The target is the bacterial small ribosomal subunit protein bS20, a helical protein that binds 16S ribosomal RNA. The site is a helical surface rich in arginine and lysine, with a few hydrophobic side chains among the charges.

Target sequence: MPNNKQAKKRVRQNEKRAAENKVTRTSMRTAMKKVLKAETAEEAEKALPMAMKRIDKAAKKNIIHDNTAARYKSRMSRTAAAK

The starting design is a 73-residue minibinder: DEEAYEDAQIDLILDVMEYIDRRENGEDEDEDEDIEDDPDYREAADITASFWDNGGRITPAIAARIIAWAARR

Predicted starting complex, target first:
């Protein structure tokens, strides 16, 4: 049986990683939401670069799969164009 | 407040998109179950298809479907 200190360290490291992944996911969602809520094409296009950047970051950290990232970016771009 | 209501509906759309991603990329799940036979997955796919067909806008019909879908979750 591992000692309590090593088990406690592993739990704390897992909690830190989960918190960091949540921040990355929340940041991605917030950026995409700004594109979706935009009332004009200009507003949407101004929000689009940040959404693209945050989607790519989430894919790089393996929070979302590459195919998901491609799908999200395509939908954000089409949404901005449709405004 | 209509702005807060719209914001919550957009959050639900993002929740539906994440659900579809998890199901399609094998975050699960019973080995005996095909996701295309799951009524929750099928409704989620239908809601997003309708949302994008409407130019990424929330209509009253889409809102009602999203809210009902979320309530069953």

Effects on binding are inferred from computed structures of the complex and assessments of their interfaces, with nothing measured.

At the start, the binder's first helix makes most of the contact. Its Asp7, Asp11, Asp15 and Glu18 form salt bridges along a stretch of target carrying Arg25, Arg29, Lys33 and Lys37, while its Ile10 and Leu14 supply nonpolar packing. Farther along, binder Met17, Asp21 and Glu24 meet target Tyr72, Thr68 and Arg71, respectively. From the binder's second helix, Phe51 and Trp52 rest against target Leu36. Each step mutates the best design so far, called the parent, and is compared with it.

Step 1 mutates binder Ala61 to Glu, and computed binding stays about the same. The position lies in the third helix, and neither side chain keeps contact with the target, so the added negative charge has no evident partner. The starting design remains the parent.

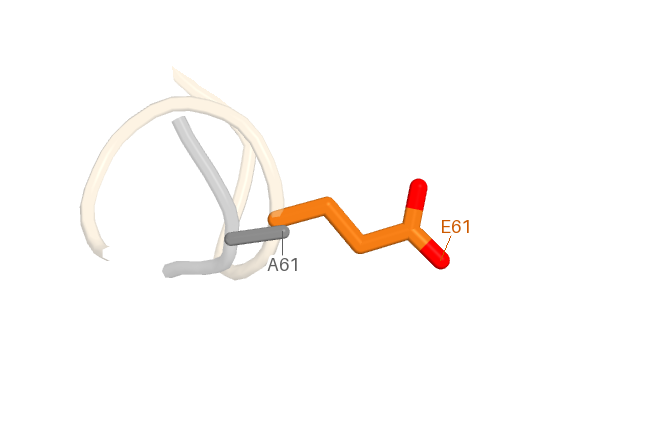
Ala61 to Glu, with the old side chain gray and the new one orange; target residues, blue in close-ups, are too distant to appear here. The close-ups each come from a single predicted structure, whose polar contacts are dashed; a bond that most other predictions lack is treated as absent in the text.

Step 2 combines Asp7 to Ala, Leu14 to Val and Asp21 to Gly in the first helix, giving a predicted loss. Ala7 gives up the salt bridges to target Lys33 and Lys37. Val14 touches target Arg29 and Lys33 but no longer reaches Met32, and Gly21 only grazes target Thr68, where the aspartate made a hydrogen bond. Each shorter side chain removes something plausibly useful, though their shares cannot be separated.

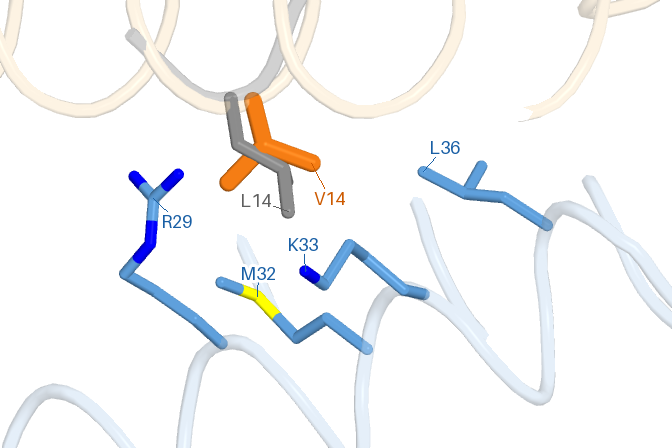
Leu14 to Val beside target Arg29, Met32, Lys33 and Leu36.

In step 3, Asp11 to Gln and Arg22 to Glu together lower computed binding. Asp11 formed salt bridges with target Arg29 and Lys33, whereas neutral Gln11 has only a hydrogen bond to Arg29. Glu22 removes a positive charge from beside target Arg25 but finds no lasting partner. The lost bridges may outweigh both that relief and the new hydrogen bonds from binder Asn25 and Arg57.

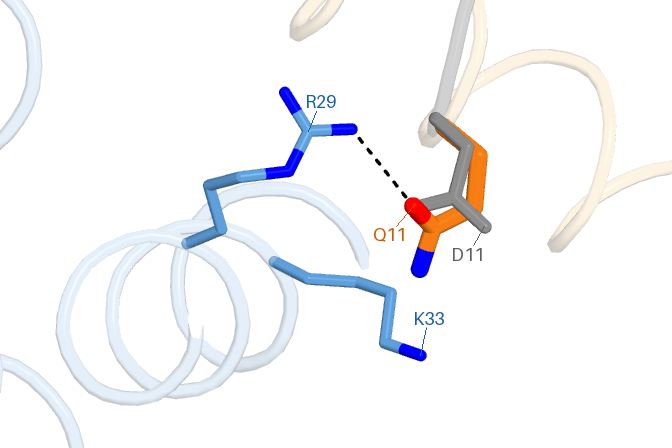
Asp11 to Gln with target Arg29 and Lys33.

Step 4 tries Leu14 to Trp alone, and the variant is predicted to bind more weakly. The indole keeps leucine's contacts with target Arg29 and Met32 and adds Leu36 and Tyr72. Elsewhere, however, binder Asp11 stops packing against target Lys33, and binder Glu24 loses its salt bridge to target Arg71. A larger ring can touch more residues while apparently disturbing how the rest of the helix sits.

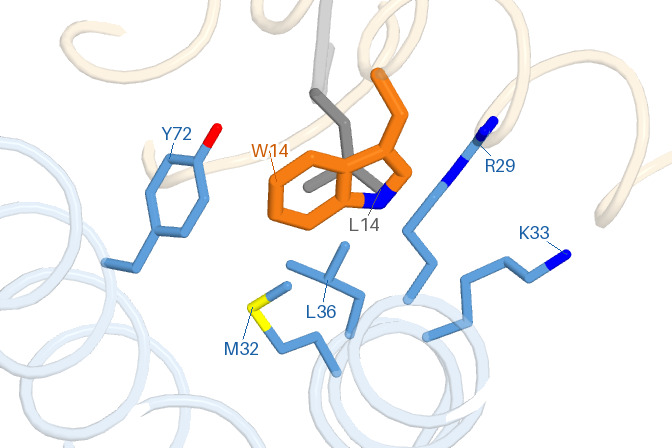
Leu14 to Trp among target Arg29, Met32, Lys33, Leu36 and Tyr72.

Step 5 pairs Ile10 to Leu with Met17 to Tyr, for a predicted gain. Leu10 covers the same target residues as isoleucine: Lys33, Leu36 and Lys37. Tyr17 lies against target Arg75, where methionine lay against Tyr72. Nearby, binder Asp21 gains a salt bridge to Arg75, and binder Glu24 and Asn25 add contacts with target Arg71, although binder Asp7 loses its bridge to Lys37. An aromatic ring suits an arginine neighbor and may help organize this region, but neither mutation is tested alone. Both are carried forward.

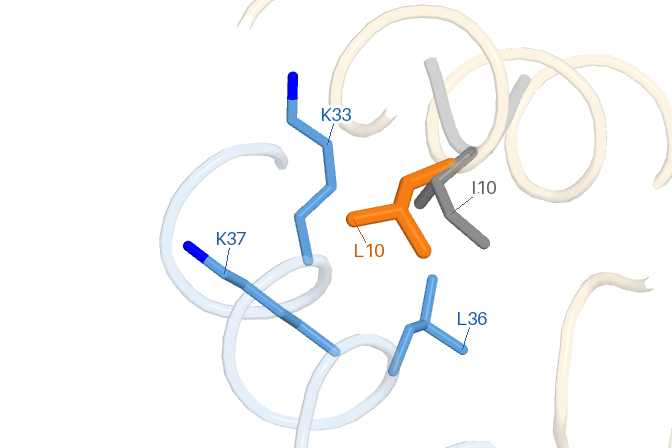
Ile10 to Leu against target Lys33, Leu36 and Lys37.

Step 6 changes Asp21 to His, and computed binding falls sharply. In the parent, this aspartate nestles against target Thr68 and Arg71 and pairs with the charges of both Arg71 and Arg75. The variant cannot be placed reliably on the target, so its contacts are unknown. A bulkier, mostly neutral histidine is probably a poor substitute for a carboxylate between arginines.

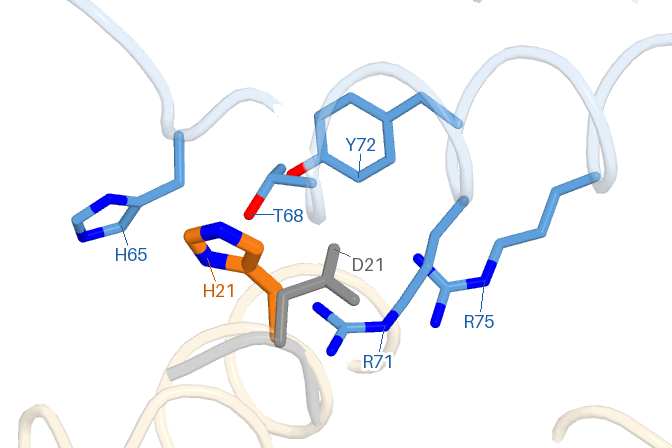
Asp21 to His, overlaid on the parent's pose near target Thr68, Arg71 and Arg75.

Step 7 makes Leu14 to Phe and Thr48 to Arg, with a predicted loss. Phe14 retains leucine's target neighbors, Arg29, Met32, Lys33 and Leu36, but the binder shifts. Position 48 in the second helix, previously without a stable contact, now puts a positive charge near target Arg71. Some contacts form, while the salt bridges from binder Asp7 to target Lys33 and binder Asp21 to target Arg75 disappear. Both bulk and repulsion could contribute.

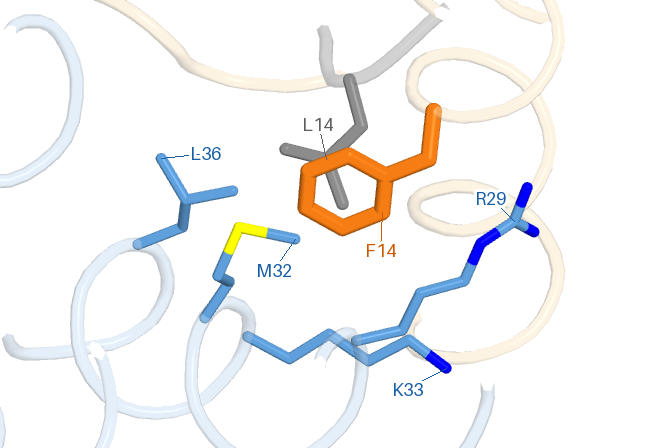
Leu14 to Phe with target Arg29, Met32, Lys33 and Leu36.

Step 8 introduces Glu6 to Leu, Glu33 to Leu and Ala64 to Glu, and the design is predicted to bind more tightly. Of these binder positions, only 6 touches the target, lying against Lys37 both before and after. Leucine may suit the hydrocarbon stem of that lysine, whose charged tip now pairs with binder Glu3. The loop mutation at 33 and the third-helix mutation at 64 could act indirectly, so the credit stays unassigned. All three enter the parent.

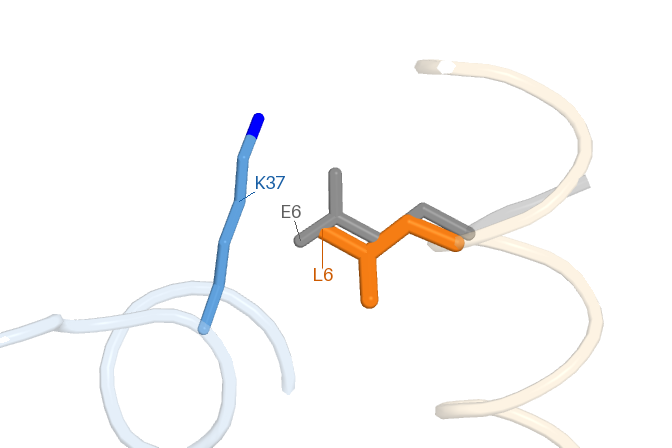
Glu6 to Leu next to target Lys37.

With step 9, Tyr5 to Arg, computed binding goes up. Neither residue at this first-helix position holds a contact with the target. Elsewhere, binder Ile13 now meets target Leu36, while binder Asp7 and Asn25 lose packing against target Lys33 and His65, respectively. A small adjustment of the helix is possible, but the contacts do not clearly explain the gain. Arg5 is kept.

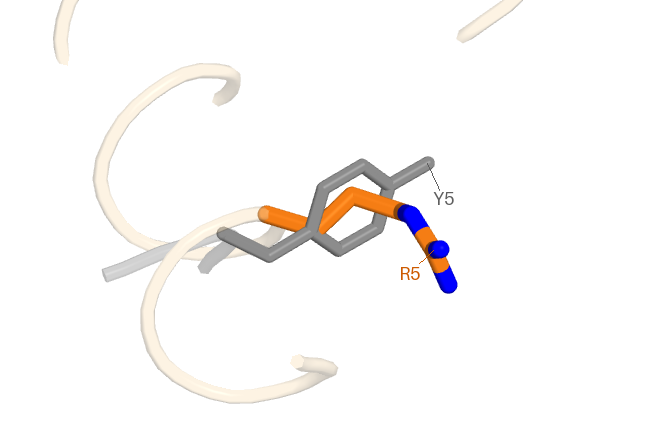
Tyr5 to Arg, with no target residue near enough to show.

Step 10 couples Leu14 to Phe with Asp28 to Leu and produces a large predicted loss. Loop position 28 has no regular target partner in either form. The binder shifts, and target Leu36 loses contact with binder positions 10, 13 and 14, although binder Trp52 now reaches it. The breakup of this hydrophobic cluster is a plausible cause.

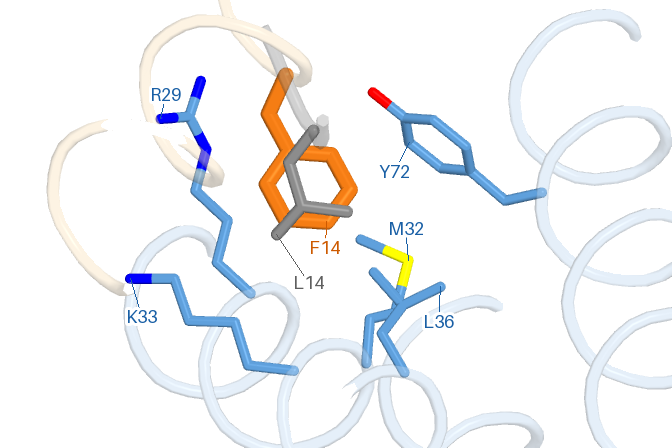
Leu14 to Phe amid target Arg29, Met32, Lys33, Leu36 and Tyr72.

Step 11, Glu18 to Tyr with Arg57 to Asn, is predicted to bind far more weakly. Glu18 bridged target Arg25 and Arg29, which uncharged tyrosine cannot do in the same way. Arg57, in a binder loop, hydrogen-bonded to the backbone of target Glu39 while sitting near the like charge of target Lys83. No dependable arrangement emerges for the variant, and either mutation could be responsible.

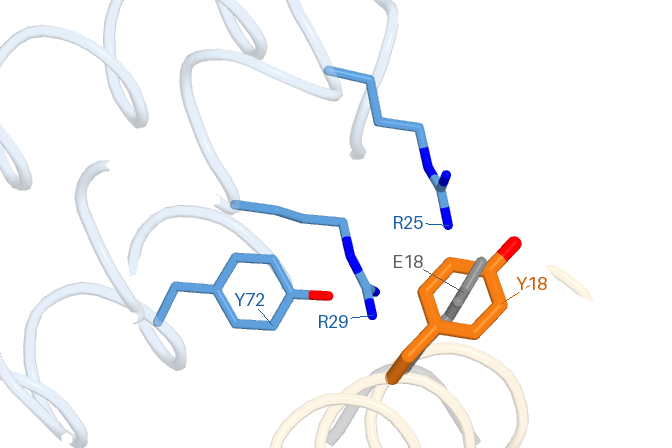
Glu18 to Tyr, superimposed on the parent's pose with target Arg25, Arg29 and Tyr72.

Step 12 applies Asp21 to His to the current parent, and computed binding again drops steeply. The aspartate still links target Arg71 and Arg75 in this parent, and the histidine variant again has no trustworthy placement. The mutations adopted since step 6 evidently do not compensate for replacing it.

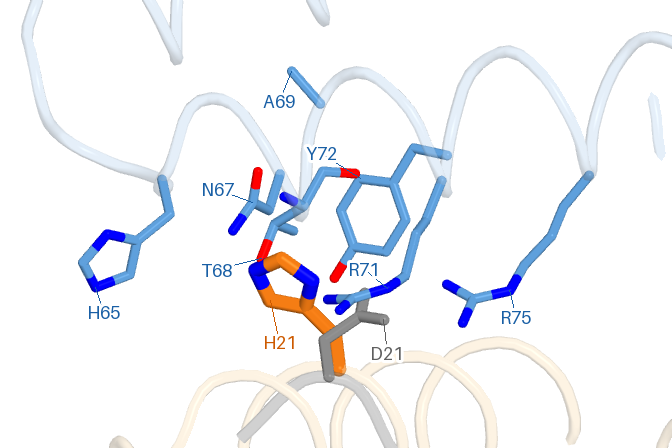
Asp21 to His, laid over the parent's pose beside target His65, Thr68, Arg71 and Arg75.

Step 13 tests Thr48 to Arg by itself, and the predicted loss is large. Threonine made no persistent contact, but arginine approaches target Arg75, which loses its salt bridge with binder Asp21. Binder Leu6 and Ile13 also lose packing, despite added contacts at binder Asp7. Charge repulsion is a likely explanation, showing how a longer side chain can bring an otherwise uninvolved position into the interface.

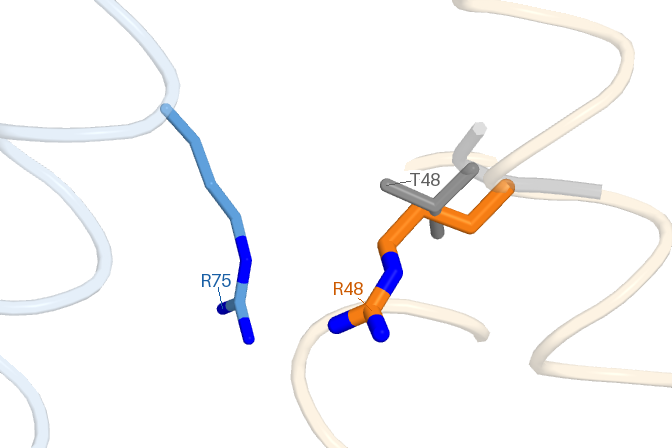
Thr48 to Arg near target Arg75.

Step 14 brings together Asp1 to Pro, Leu14 to Phe and Asp21 to His, and computed binding goes far down. The modelled complex is too uncertain to read new contacts from. Asp1 had no stable partner, whereas Leu14 sat against target Met32 and Leu36 and Asp21 paired with target arginines. His21 alone already gives a large loss, so little can be learned about the proline.

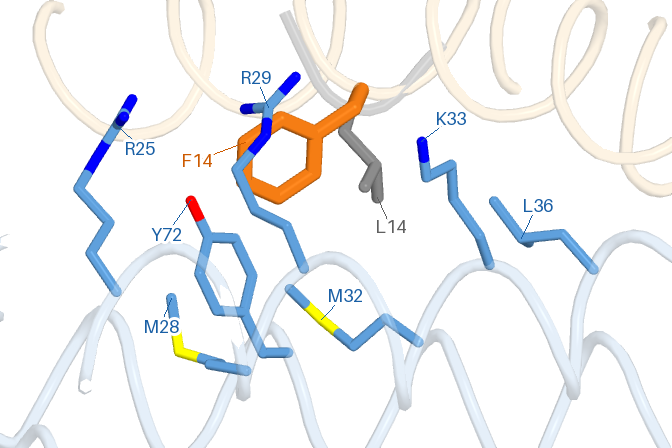
Leu14 to Phe, overlaid on the parent's pose, with target residues including Arg29, Met32, Lys33 and Leu36.

In step 15, Glu18 to Tyr, Asp21 to Tyr and Gly56 to Gln yield a large predicted loss. The tyrosines remove acids that served target Arg25, Arg29, Arg71 and Arg75. Loop residue Gly56 made a backbone hydrogen bond to target Lys83, and glutamine may restrict that loop's shape. With no credible pose for the variant, lost charge pairing is a reasonable but unproven explanation.

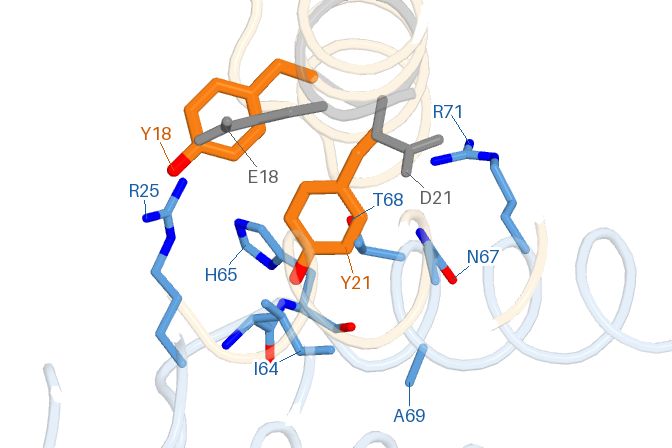
Asp21 to Tyr and Glu18 to Tyr, placed on the parent's pose near target Arg25, His65, Thr68 and Arg71.

Step 16 isolates Leu14 to Phe, which is predicted to bind much more weakly. The ring still touches target Arg29, Met32 and Lys33, but both it and binder Leu10 lose Leu36. Target Lys33 also loses its salt bridge with binder Asp7 and its packing with binder Asp11, and new contacts elsewhere do not make up the difference. Phe14 is thus enough for a loss like that in step 10, probably because a rigid ring fits less well than leucine.

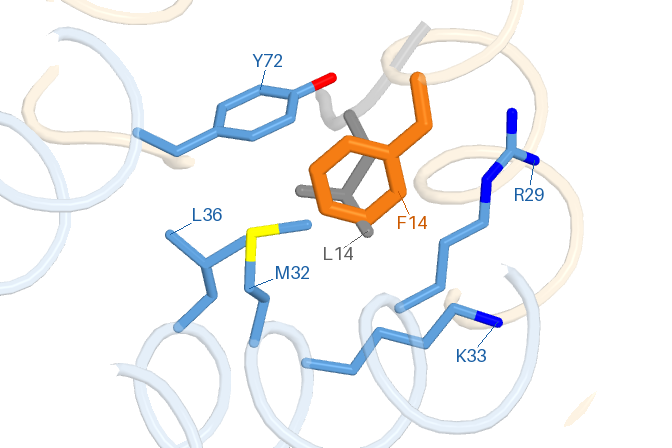
Leu14 to Phe facing target Arg29, Met32, Lys33, Leu36 and Tyr72.

Step 17 makes Asp15 to Tyr, Glu24 to Trp and Arg57 to Tyr, and computed binding declines greatly. The original residues provided salt bridges to target Arg29 and Arg71 and a hydrogen bond to the backbone of target Glu39. The aromatic replacements leave the binder without a well-defined position. They apparently cannot stand in for these polar contacts, though no single mutation can be blamed.

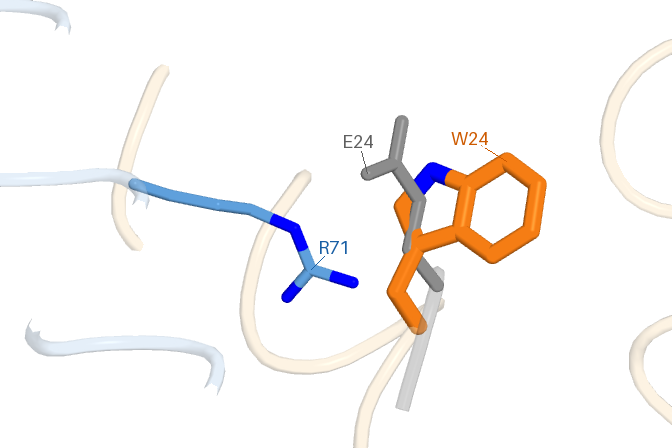
Glu24 to Trp, superimposed on the parent's pose beside target Arg71.

Step 18 combines Leu14 to Phe, Asp21 to His and Thr48 to Arg, giving a predicted loss, though a smaller one than each causes alone in this parent. The binder adopts a different pose. Phe14 keeps target Met32 and Leu36 but trades Arg29 and Lys33 for Arg75, Met76 and Thr79. His21 moves away from the arginines to target Ala82, and Arg48 has no consistent partner. The rearrangement may avoid some individual penalties, but the parent stays.

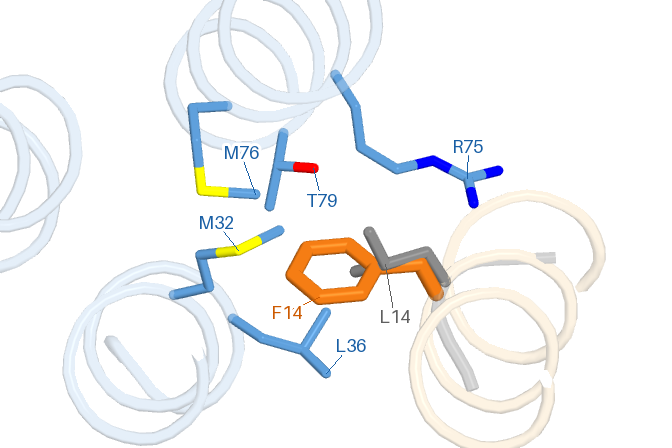
Leu14 to Phe, with the parent laid onto the new pose beside target Met32, Leu36, Arg75, Met76 and Thr79.

Step 19 joins Asp21 to His, Asp37 to Glu and Thr48 to Arg, and the result is a large predicted loss. Of the original residues, only Asp21 steadily engaged the target, at Thr68, Arg71 and Arg75. The variant's placement is unresolved. The outcome agrees with the single mutations at 21 and 48 and says little about the conservative loop change at 37.

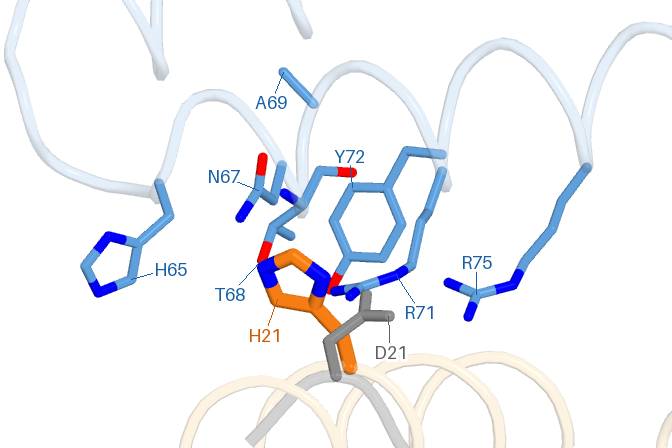
Asp21 to His, set onto the parent's pose among target His65, Thr68, Arg71, Tyr72 and Arg75.

The best design overall comes from step 9 and is predicted to bind far more tightly than the start, with a confidently modelled interface. It carries Tyr5 to Arg, Glu6 to Leu, Ile10 to Leu, Met17 to Tyr, Glu33 to Leu and Ala64 to Glu.

Final sequence: DEEARLDAQLDLILDVYEYIDRRENGEDEDEDLDIEDDPDYREAADITASFWDNGGRITPAIAERIIAWAARR

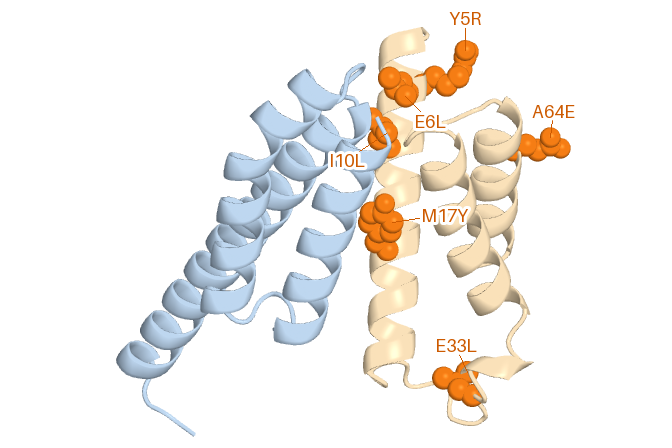
The final complex, with the target pale blue, the binder pale orange and side chains that differ from the start shown as orange spheres.

Against this target, the predictions favor a helix with an aliphatic stripe bordered by acids. Binder Leu10, Ile13 and Leu14 gather around target Leu36, supported by binder Phe51, while binder Trp52 lies against target Arg75, Arg78 and Thr79. Leucine is the preferred residue among those tried at 14: Phe and Trp each lower computed binding, and Val appears only in a losing combination. Binder Tyr17 against target Tyr72 and Arg75, and binder Leu6 against target Lys37, belong to favored combinations, though neither is isolated. Binder Arg5 is favored without directly contacting the target.

The predictions also favor carboxylates facing the target's basic side chains. The clearest case is binder Asp21 between target Arg71 and Arg75, and combined mutations suggest keeping binder Asp7, Asp11, Asp15, Glu18 and Glu24 as well. They disfavor exchanging these acids for neutral or aromatic residues, putting a large ring at position 14, and placing arginine at position 48, within reach of the target's own arginines.